# Side-chain replacements in a minibinder against a Bacteroidota nuclease

A tyrosine marked the binding site on the target, a nuclease from an unclassified member of the Bacteroidota. It lay in a loop rich in aromatic residues, just ahead of a helix that presented two small alanines among larger side chains. All structures and binding effects described here were computed from a model, and none was measured.

Target sequence: MMRLAWIGGLLMFSVTPALGQSFTGLVEEVQDGHTMTVVHDGQMSMVRLHGLYAPELSQPYGEEAATYLRTRIEGREVRVRVRDRDRFGRLVARVFRNGREVNRQLLRAGFAWYYWWYDEYTQEAARDQALEYRAQQANRGLWAQARPIPPWDWRDEGHAVSGRESGPTYLQYDPEGRPRDCDEFETQQQAQRFLETALSDVTTRLDQDGDGVACEQ

Starting binder sequence: MKEKNKELIEEIETSKGKLKVKIFIVDDLLIVYMLRKDGKKKPKFAIYNNKTGGINFSKYLKKEDKEELKEVIEKLRKKYTFEELKKLIE

In silico complex, binder last:
């Protein structure tokens, strides 16, 4: 019977798992308070925590948030539940260690802001919002500051961010911040860099024909 | 208890007209999201704490938006007890 060999060949054509799927992997490195690399199934994925935004590394509590996350998951096995994929290939996900959701731990401990960009006002989003609220009321972590600044406002105010070019061309352009229009950039090159680094839903105005070239004339 | 994740959407008449809101309960918190479009995803919301009676707002709300959300919370609390809201949503 040749059916097992044909079935083996058929498995080579299996559909890639859809969003909402989970996998187990080893956290190779934590880059900041909401980003990590995970090795799984012979490949490496960049994972961004869904529903939150940790302070930037240059921002007050940025290193503390990164350390908090690192001590919990770096070098450890985690379960990753995928919610979305961004245009950089990052998995936007809920991450679990020992059955406990790391995303919620960061919010509860005051090492992240609730981040709405990937949500549609769901019950999950409301629960995340409540964790942020309770951390605020208890003055935990970043909420002990007199005037905490959200990372999307920190970036919009032109503060330098880790791993990005500094200087006038990139100072004002946050890839995870608000949408930008072509007239907000001094040059096409600046707009092109923003298009290449920002989330797709904040770049729609820059590349309306979808060819990957920003602000064409 | 076999609860569904029910969404409660209400249209509430305010001093500024009709306003659609999406409503959640989390423990003792009533969370109200304004569903008006303003071209951005940044949420406009209020959190009413049923234990303290306090209200917290999303950052950078205009005075008008704060007043509308207060009106919505007042009308919801007149229409429903907190326990009735929990049963409708949870």
């Amino acid at each position: 019977m040749m059916r097992l060999a044909w079935i083996g060949g058929l498995l080579m054509f299996s559909v890639t798992p859809a969003l909402g799927q989970s996998f187990t992997g080893l956290v190779e490195e934590v880059q900041d308070g909401h980003t990590m690399t995970v090795v799984h199934d012979g490949q490496m994925s960049m994972v961004r925590l869904h529903g939150l935004y940790a302070p930037e590394l240059s921002q007050p509590y940025g290193e503390e948030a990164a350390t908090y996350l690192r001590t919990r998951i770096e070098g450890r096995e985690v379960r990753v539940r995928v919610r979305d994929r961004d245009r950089f290939g990052r998995l936007v996900a809920r991450v679990f260690r020992n059955g406990r959701e790391v995303n919620r731990q960061l919010l509860r401990a005051g090492f992240a802001w609730y981040y709405w960009w990937y949500d549609e006002y769901t019950q999950e989003a409301a629960r995340d919002q409540a964790l942020e609220y309770r951390a605020q009321q208890a003055n935990r972590g970043l909420w002990a500051q007199a005037r905490p600044i959200p990372p999307w406002d920190w970036r919009d105010e032109g503060h330098a961010v880790s791993g990005r070019e500094s200087g006038p061309t990139y100072l004002q352009y946050d890839p995870e911040g608000r949408p930008r229009d072509c007239d907000e950039f001094e040059t096409q090159q600046q707009a092109q860099r923003f298009l290449e680094t920002a989330l797709s839903d904040v770049t729609t105005r820059l590349d309306q024909d979808g060819d990957g070239v920003a602000c064409e004339q | 208890m076999k609860e569904k994740n029910k969404e409660l959407i209400e249209e509430i008449e305010t001093s500024k007209g009709k306003l659609k809101v999406k409503i959640f309960i989390v423990d003792d918190l009533l969370i109200v999201y304004m569903l008006r479009k303003d071209g951005k995803k940044k949420p406009k919301f209020a959190i009413y704490n049923n234990k303290t009676g306090g209200i917290n707002f999303s950052k950078y709300l205009k005075k008008e938006d704060k007043e509308e959300l207060k009106e919505v919370i007042e009308k919801l609390r007149k229409k429903y007890t907190f326990e009735e809201l929990k049963k409708l949503i949870e």

Residues numbered below 100 belong to the 90-residue binder, and those above 100 to the target. Initially, the binder's Lys22, Phe24, Tyr33, Leu35 and Pro43 surrounded the target's Tyr121, while its β-strands lay against the helix bearing Ala126, Gln129, Ala130, Tyr133 and Arg134. Each mutant was made from, and compared with, the best design so far, called the template.

## Arginine in place of Ile31

With arginine in place of Ile31, predicted affinity fell sharply. The isoleucine, on the third strand, had rested against the target's Ala126, whereas the mutant could not be placed reliably on the target. A long, charged side chain was probably hard to accommodate against an alanine methyl group.

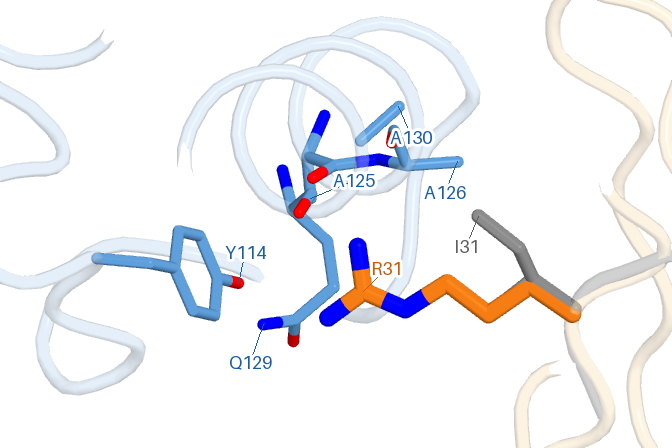
Arginine in place of Ile31, overlaid on the earlier pose near the target's Ala126, with the old side chain gray, the new one orange and target residues blue. These views use one predicted model apiece and draw its polar contacts as dashes; the description keeps to bonds found in a majority of the models.

## Leucine in place of Asn56

Leucine in place of Asn56 left predicted affinity essentially unchanged. This fifth-strand position kept its contact with the target's Tyr133 and reached Gln136 as well. Elsewhere, Ile25 lost a backbone hydrogen bond to Gln123, and Lys41 its packing against Trp117.

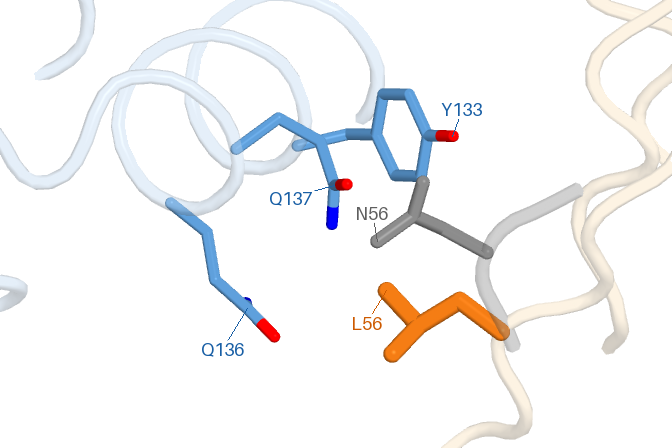
Leucine in place of Asn56, beside the target's Tyr133, Gln136 and Gln137.

## Glutamine in place of Asp27

The modelled interface held steady with glutamine in place of Asp27. The loop's salt bridge to the target's Arg134 became a hydrogen bond, suggesting that a neutral polar partner was sufficient.

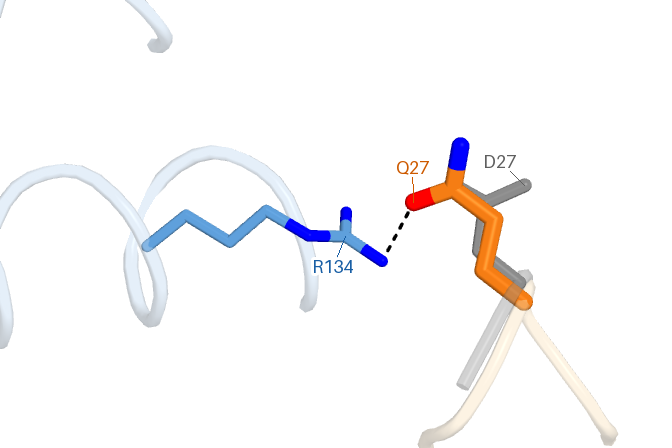
Glutamine in place of Asp27, beside the target's Arg134.

## Replacements at Lys22, Ile31, Met34 and Pro43

Arginine in place of Lys22, valine in place of Ile31, asparagine in place of Met34 and isoleucine in place of Pro43 together lowered predicted affinity. Arg22 still bonded to the target backbone at Tyr121, but no longer at Glu120. Val31 stayed on Ala126, Asn34 only grazed Tyr121, and Ile43 added a contact with Asp119. The binder shifted and gained hydrogen bonds through Tyr33, so the contacts gave no clear cause for the decline.

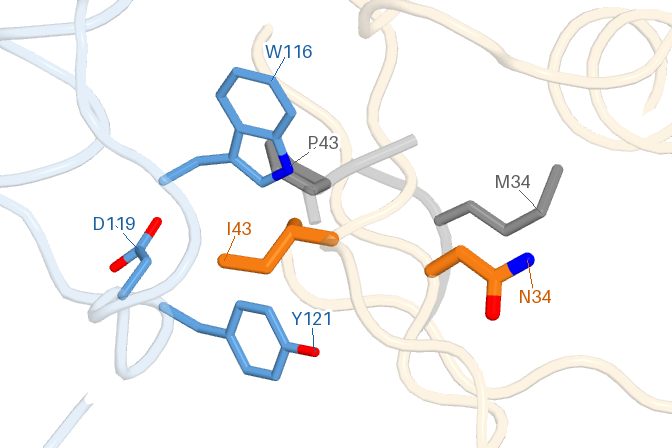
Isoleucine in place of Pro43 and asparagine in place of Met34, with the target's Trp116, Asp119 and Tyr121.

## Proline in place of Lys59

Proline in place of Lys59 made little difference to predicted affinity. The loop residue left the target's Trp113 and Pro150 for Trp116 as the binder moved, apparently trading one nonpolar contact surface for another.

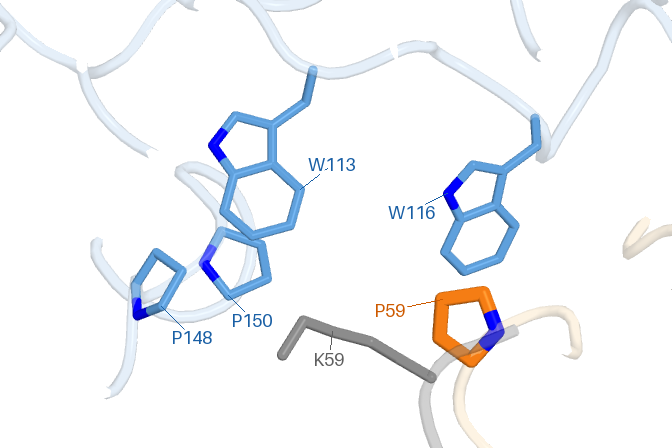
Proline in place of Lys59, with the target's Trp113, Trp116 and Pro150.

## Phenylalanine in place of Lys40

With phenylalanine in place of Lys40, the modelled interface neither improved nor deteriorated. The lysine had lacked a stable partner, and the new ring met the target's Phe185 in a shifted pose. This aromatic contact outside the main site brought no net benefit.

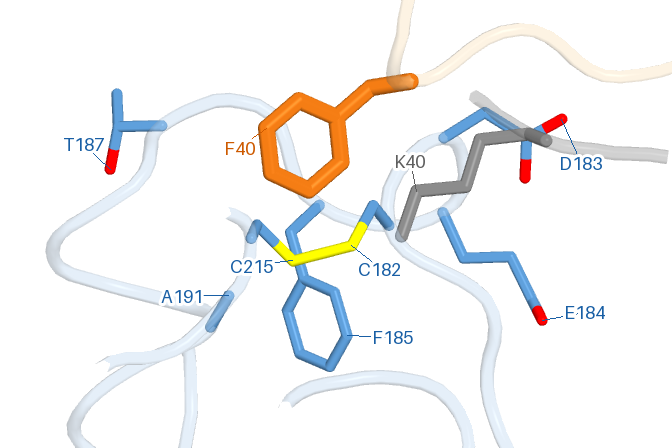
Phenylalanine in place of Lys40 near the target's Phe185, with the old binder overlaid on the new pose.

## Arginine in place of Lys41

Predicted affinity stayed level with arginine in place of Lys41. The lysine had hydrogen-bonded to the target's Trp116 and Trp117, whereas the arginine merely brushed Trp116 after the binder moved. Those bonds seemed dispensable.

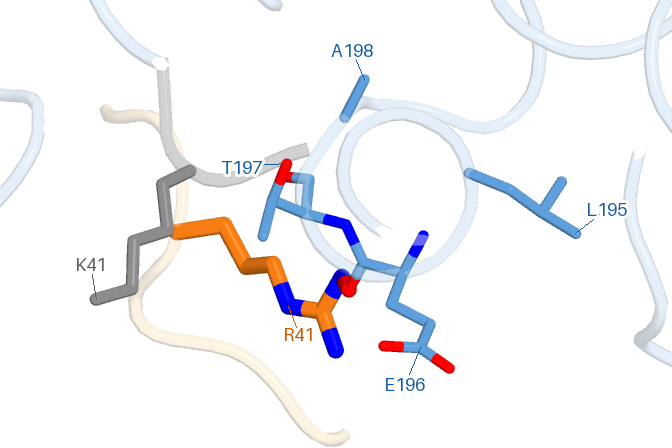
Arginine in place of Lys41 near the target's Leu195 to Ala198, with the old binder overlaid on the new pose.

## Aspartate in place of Asn5

Aspartate in place of Asn5 had no appreciable effect on the modelled interface. Both loop residues only skimmed the target's Gln123, the aspartate also grazing Glu124. The position was probably too peripheral for its charge to matter.

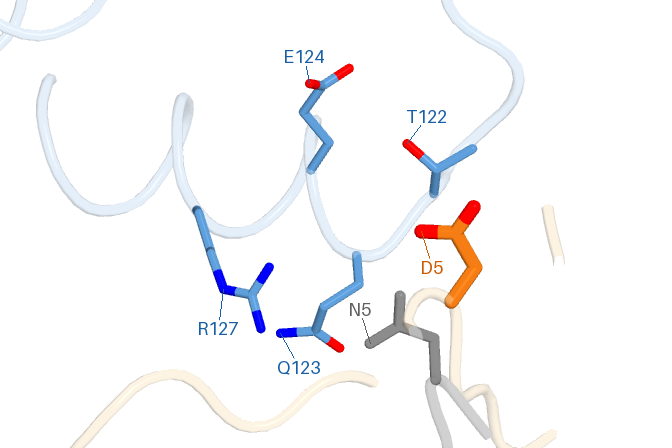
Aspartate in place of Asn5, near the target's Gln123 and Glu124.

## Replacements at Phe24, Lys40, Pro43 and Lys59

A steep decrease in predicted affinity followed from aspartate in place of Phe24, alanine in place of Lys40, lysine in place of Pro43 and arginine in place of Lys59. No dependable binding pose emerged. Phe24, on the second strand, had covered the target's Tyr121, Thr122, Gln123 and Ala126, and Pro43 had touched Trp116 and Tyr121. Placing charges at these nonpolar contacts was a plausible cause, although no replacement was isolated.

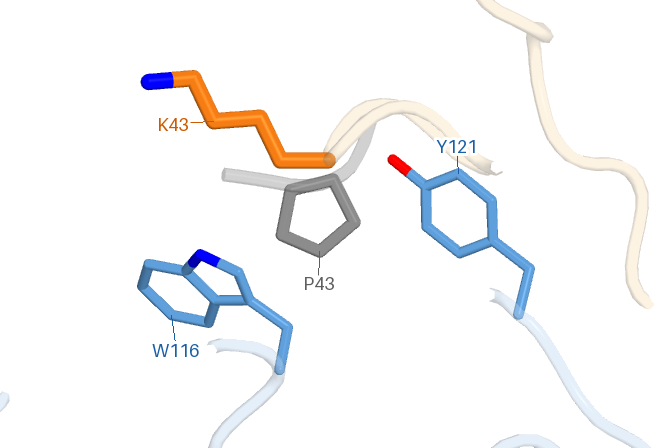
Lysine in place of Pro43, overlaid on the earlier pose beside the target's Trp116 and Tyr121.

## Serine in place of Phe45

Serine in place of Phe45 raised predicted affinity. On the fourth strand, the phenylalanine had pressed against the target's Gln129, whose amide now formed a hydrogen bond with the serine. As the binder shifted, Tyr33 also bonded to Gln129, Ile47 packed against it, and the Lys41 backbone bonded to Tyr121. The small hydroxyl side chain probably both suited the amide and made room for its neighbors. This mutant became the template.

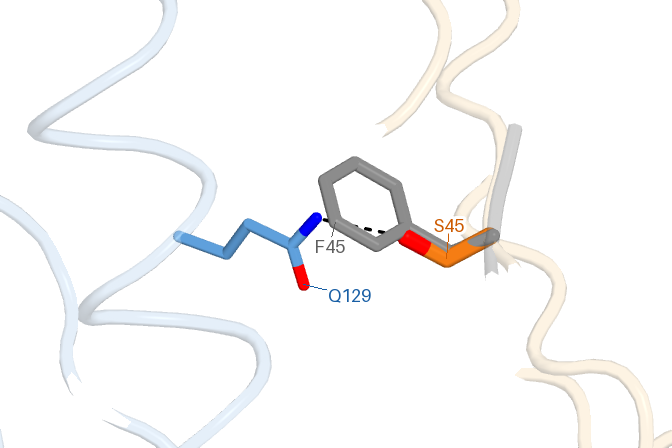
Serine in place of Phe45, beside the target's Gln129.

## Replacements at Asp28, Tyr33, Lys40 and Lys42

The modelled interface deteriorated with glutamine in place of both Asp28 and Tyr33, histidine in place of Lys40 and arginine in place of Lys42. Gln33 still touched the target's Tyr121 but lacked the tyrosine's bond to Gln129. Position 28 lost a faint contact with Arg134, position 40 left Asp183, and Arg42 remained on Trp116. Removal of the ring at position 33 may have contributed.

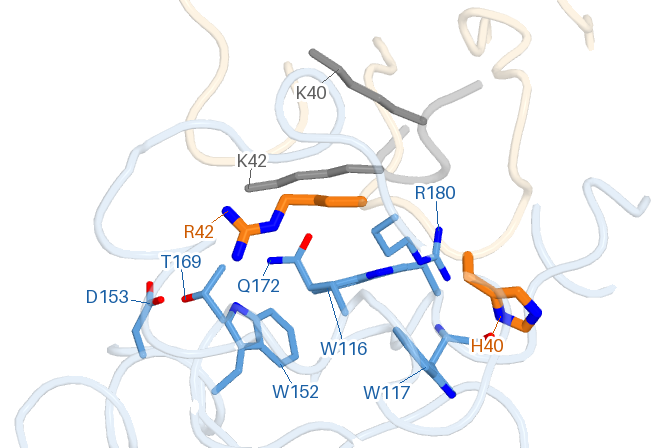
Arginine in place of Lys42 and histidine in place of Lys40, with target residues including Trp116 and Trp117.

## Replacements at Tyr33, Asp38, Pro43 and Lys59

Phenylalanine in place of Tyr33, lysine in place of Asp38, isoleucine in place of Pro43 and proline in place of Lys59 increased predicted affinity. Phe33 gave up the hydrogen bond to the target's Gln129 but, in a shifted pose, packed against Tyr121, Ala125, Ala126 and Gln129. Ile43 nestled among Tyr114, Trp116 and Tyr118 and formed a backbone-to-backbone hydrogen bond with Trp116, something proline, lacking an amide hydrogen, could not donate. Pro59 and Ser58 also met Trp116, while Lys38 made no lasting contact.

Broader nonpolar packing was a likely explanation, but no single replacement could be credited: Pro59 alone had been neutral, and Ile43 had appeared in an unfavorable combination. All four were carried into the new template.

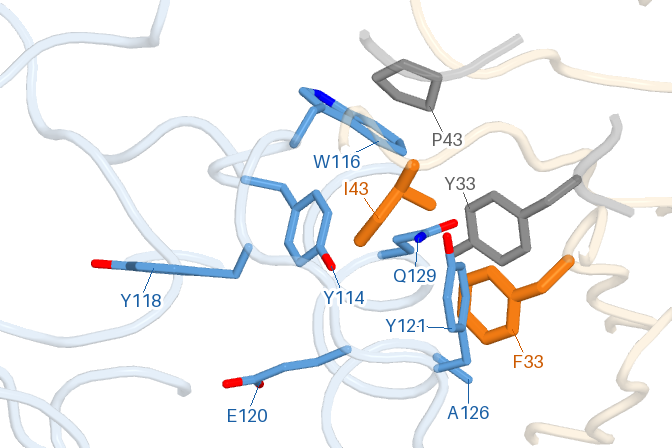
Phenylalanine in place of Tyr33 and isoleucine in place of Pro43, with the target's Tyr114, Trp116, Tyr118, Tyr121, Ala126 and Gln129.

## Glycine in place of Lys41

Glycine in place of Lys41 left the modelled interface much as it was. By now the lysine only grazed the target's Asp119 and Arg205, so its removal apparently cost little.

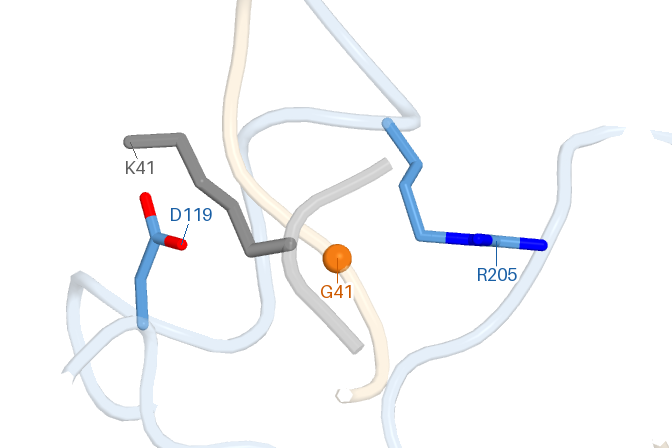
Glycine in place of Lys41, near the target's Asp119 and Arg205.

## Replacements at Ile25, Asp27, Leu29 and Lys41

Predicted affinity fell with threonine in place of Ile25, valine in place of Asp27, glycine in place of Leu29 and glutamate in place of Lys41. Thr25 gained a backbone hydrogen bond to the target's Gln123, and Glu41 remained marginal. However, Val27 could not form the salt bridge to Arg134, and Gly29 lost the leucine's packing on Ala130 and Tyr133. Either loss could have weakened the modelled hold on the helix.

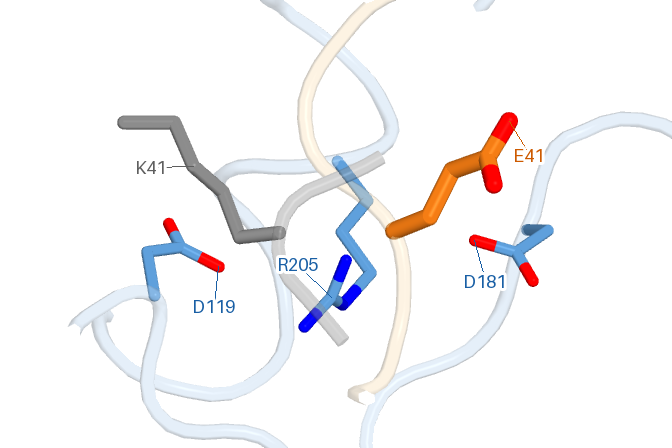
Glutamate in place of Lys41, near the target's Asp119, Asp181 and Arg205.

## Replacements at Lys22, Ile31, Ser45 and Ile47

With asparagine in place of Lys22, glycine in place of Ser45 and phenylalanine in place of both Ile31 and Ile47, the modelled interface deteriorated markedly. Asn22 kept its bond to the target's Tyr121 backbone but lost the packing, and Gly45 and Phe47 both lost contact with Gln129. Phe31 spread from Ala126 onto Gln129 and Ala130, while Ile43 lost its backbone bond to Trp116. The added bulk may have prevented a close fit along the helix.

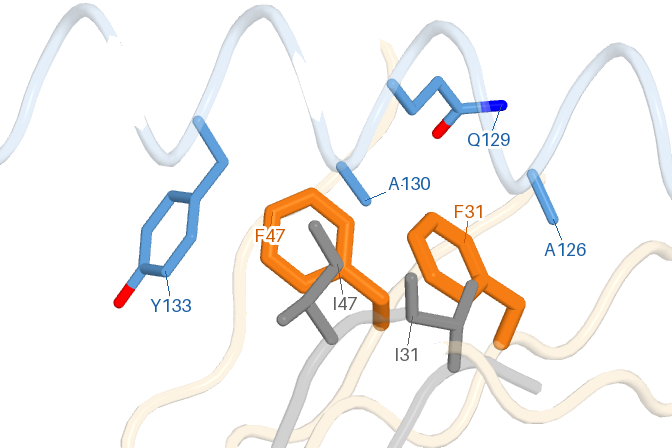
Phenylalanine in place of Ile31 and Ile47, with the target's Ala126, Gln129, Ala130 and Tyr133.

## Isoleucine in place of Leu30

Isoleucine in place of Leu30 produced no clear change in predicted affinity. Neither residue at this third-strand position engaged the target consistently.

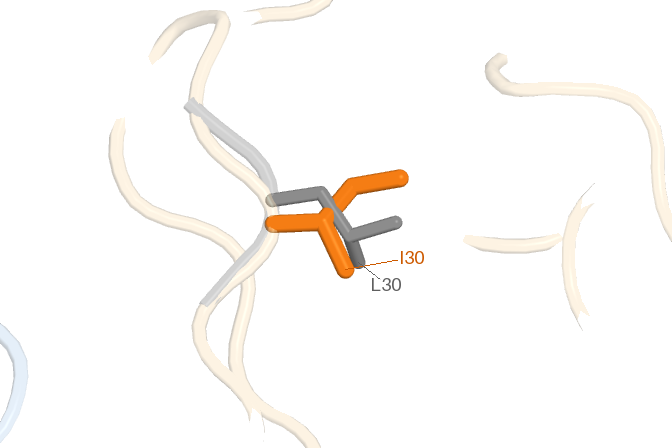
Isoleucine in place of Leu30, with no target residue near enough to show.

## Isoleucine in place of Val26

Predicted affinity was about the same with isoleucine in place of Val26. This second-strand position kept its packing on the target's Ala126, Arg127 and Ala130 and added a backbone hydrogen bond to Arg134. Either branched side chain appeared to fit.

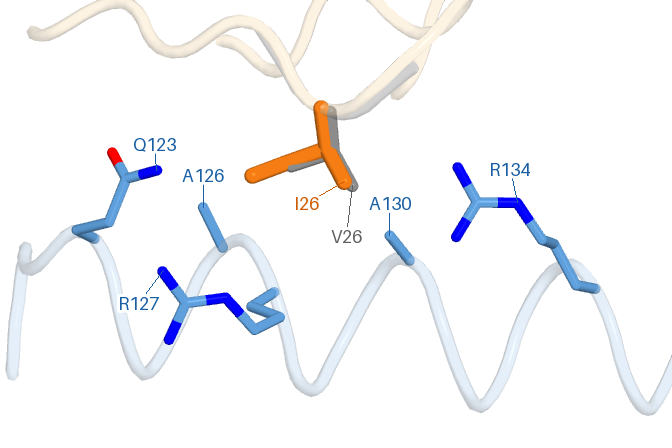
Isoleucine in place of Val26, with the target's Ala126, Arg127, Ala130 and Arg134.

## Replacements at Lys22, Val26, Phe33 and Leu35

Tyrosine in place of both Lys22 and Val26, with tryptophan in place of both Phe33 and Leu35, decreased predicted affinity. Tyr22 lost the bond to the target's Tyr121 backbone, Tyr26 no longer reached Ala126, and Trp35 and Phe24 lost their packing on Tyr121. New hydrogen bonds from Trp33 to Gln129 and from Arg36 to the target loop did not compensate. The large rings probably crowded the site.

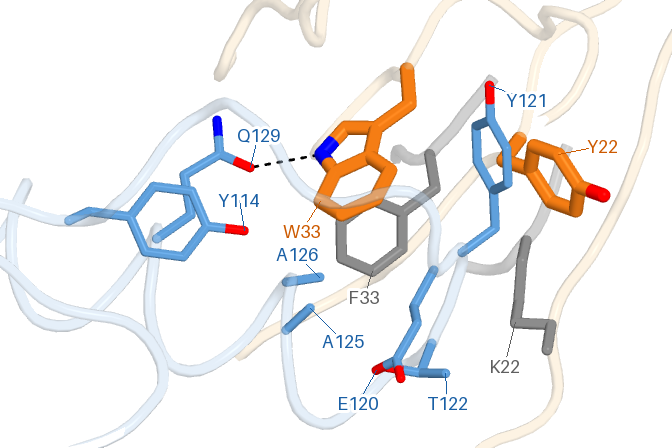
Tryptophan in place of Phe33 and tyrosine in place of Lys22, with the target's Tyr121, Ala125, Ala126 and Gln129.

## The final design

The best design overall carried Phe33, Lys38, Ile43, Ser45 and Pro59. Its predicted affinity was far higher than that of the starting binder, and its interface was modelled with confidence.

Final binder sequence: MKEKNKELIEEIETSKGKLKVKIFIVDDLLIVFMLRKKGKKKIKSAIYNNKTGGINFSPYLKKEDKEELKEVIEKLRKKYTFEELKKLIE

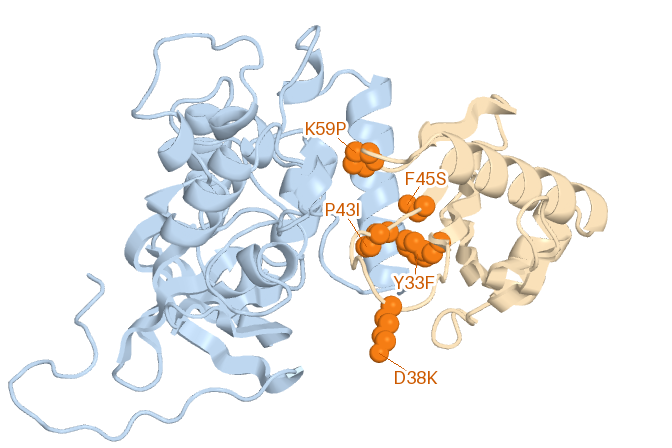
The final complex, with the target pale blue, the binder pale orange and the side chains that differ from the start as orange spheres.

## What the predictions favored

Around the target's Tyr121 and Ala126, the predictions favored phenylalanines at binder positions 24 and 33, flanked by Lys22 and Leu35. Along the helix they favored aliphatic side chains: valine or isoleucine at 26, leucine at 29, and isoleucine at 31 and 47. The target's Gln129 was best served by a small polar serine at 45, and Arg134 accepted aspartate or glutamine at 27. Against the aromatic loop around Trp116, the preferred combination included isoleucine at 43 and proline at 59. Positions 5, 30, 40, 41 and 56 tolerated the single replacements tried.

The predictions argued against arginine at 31 and, on the less direct evidence of combined replacements, against charges at 24 or 43, glycine at 29 or 45, and larger rings crowded around Tyr121 or the helix alanines.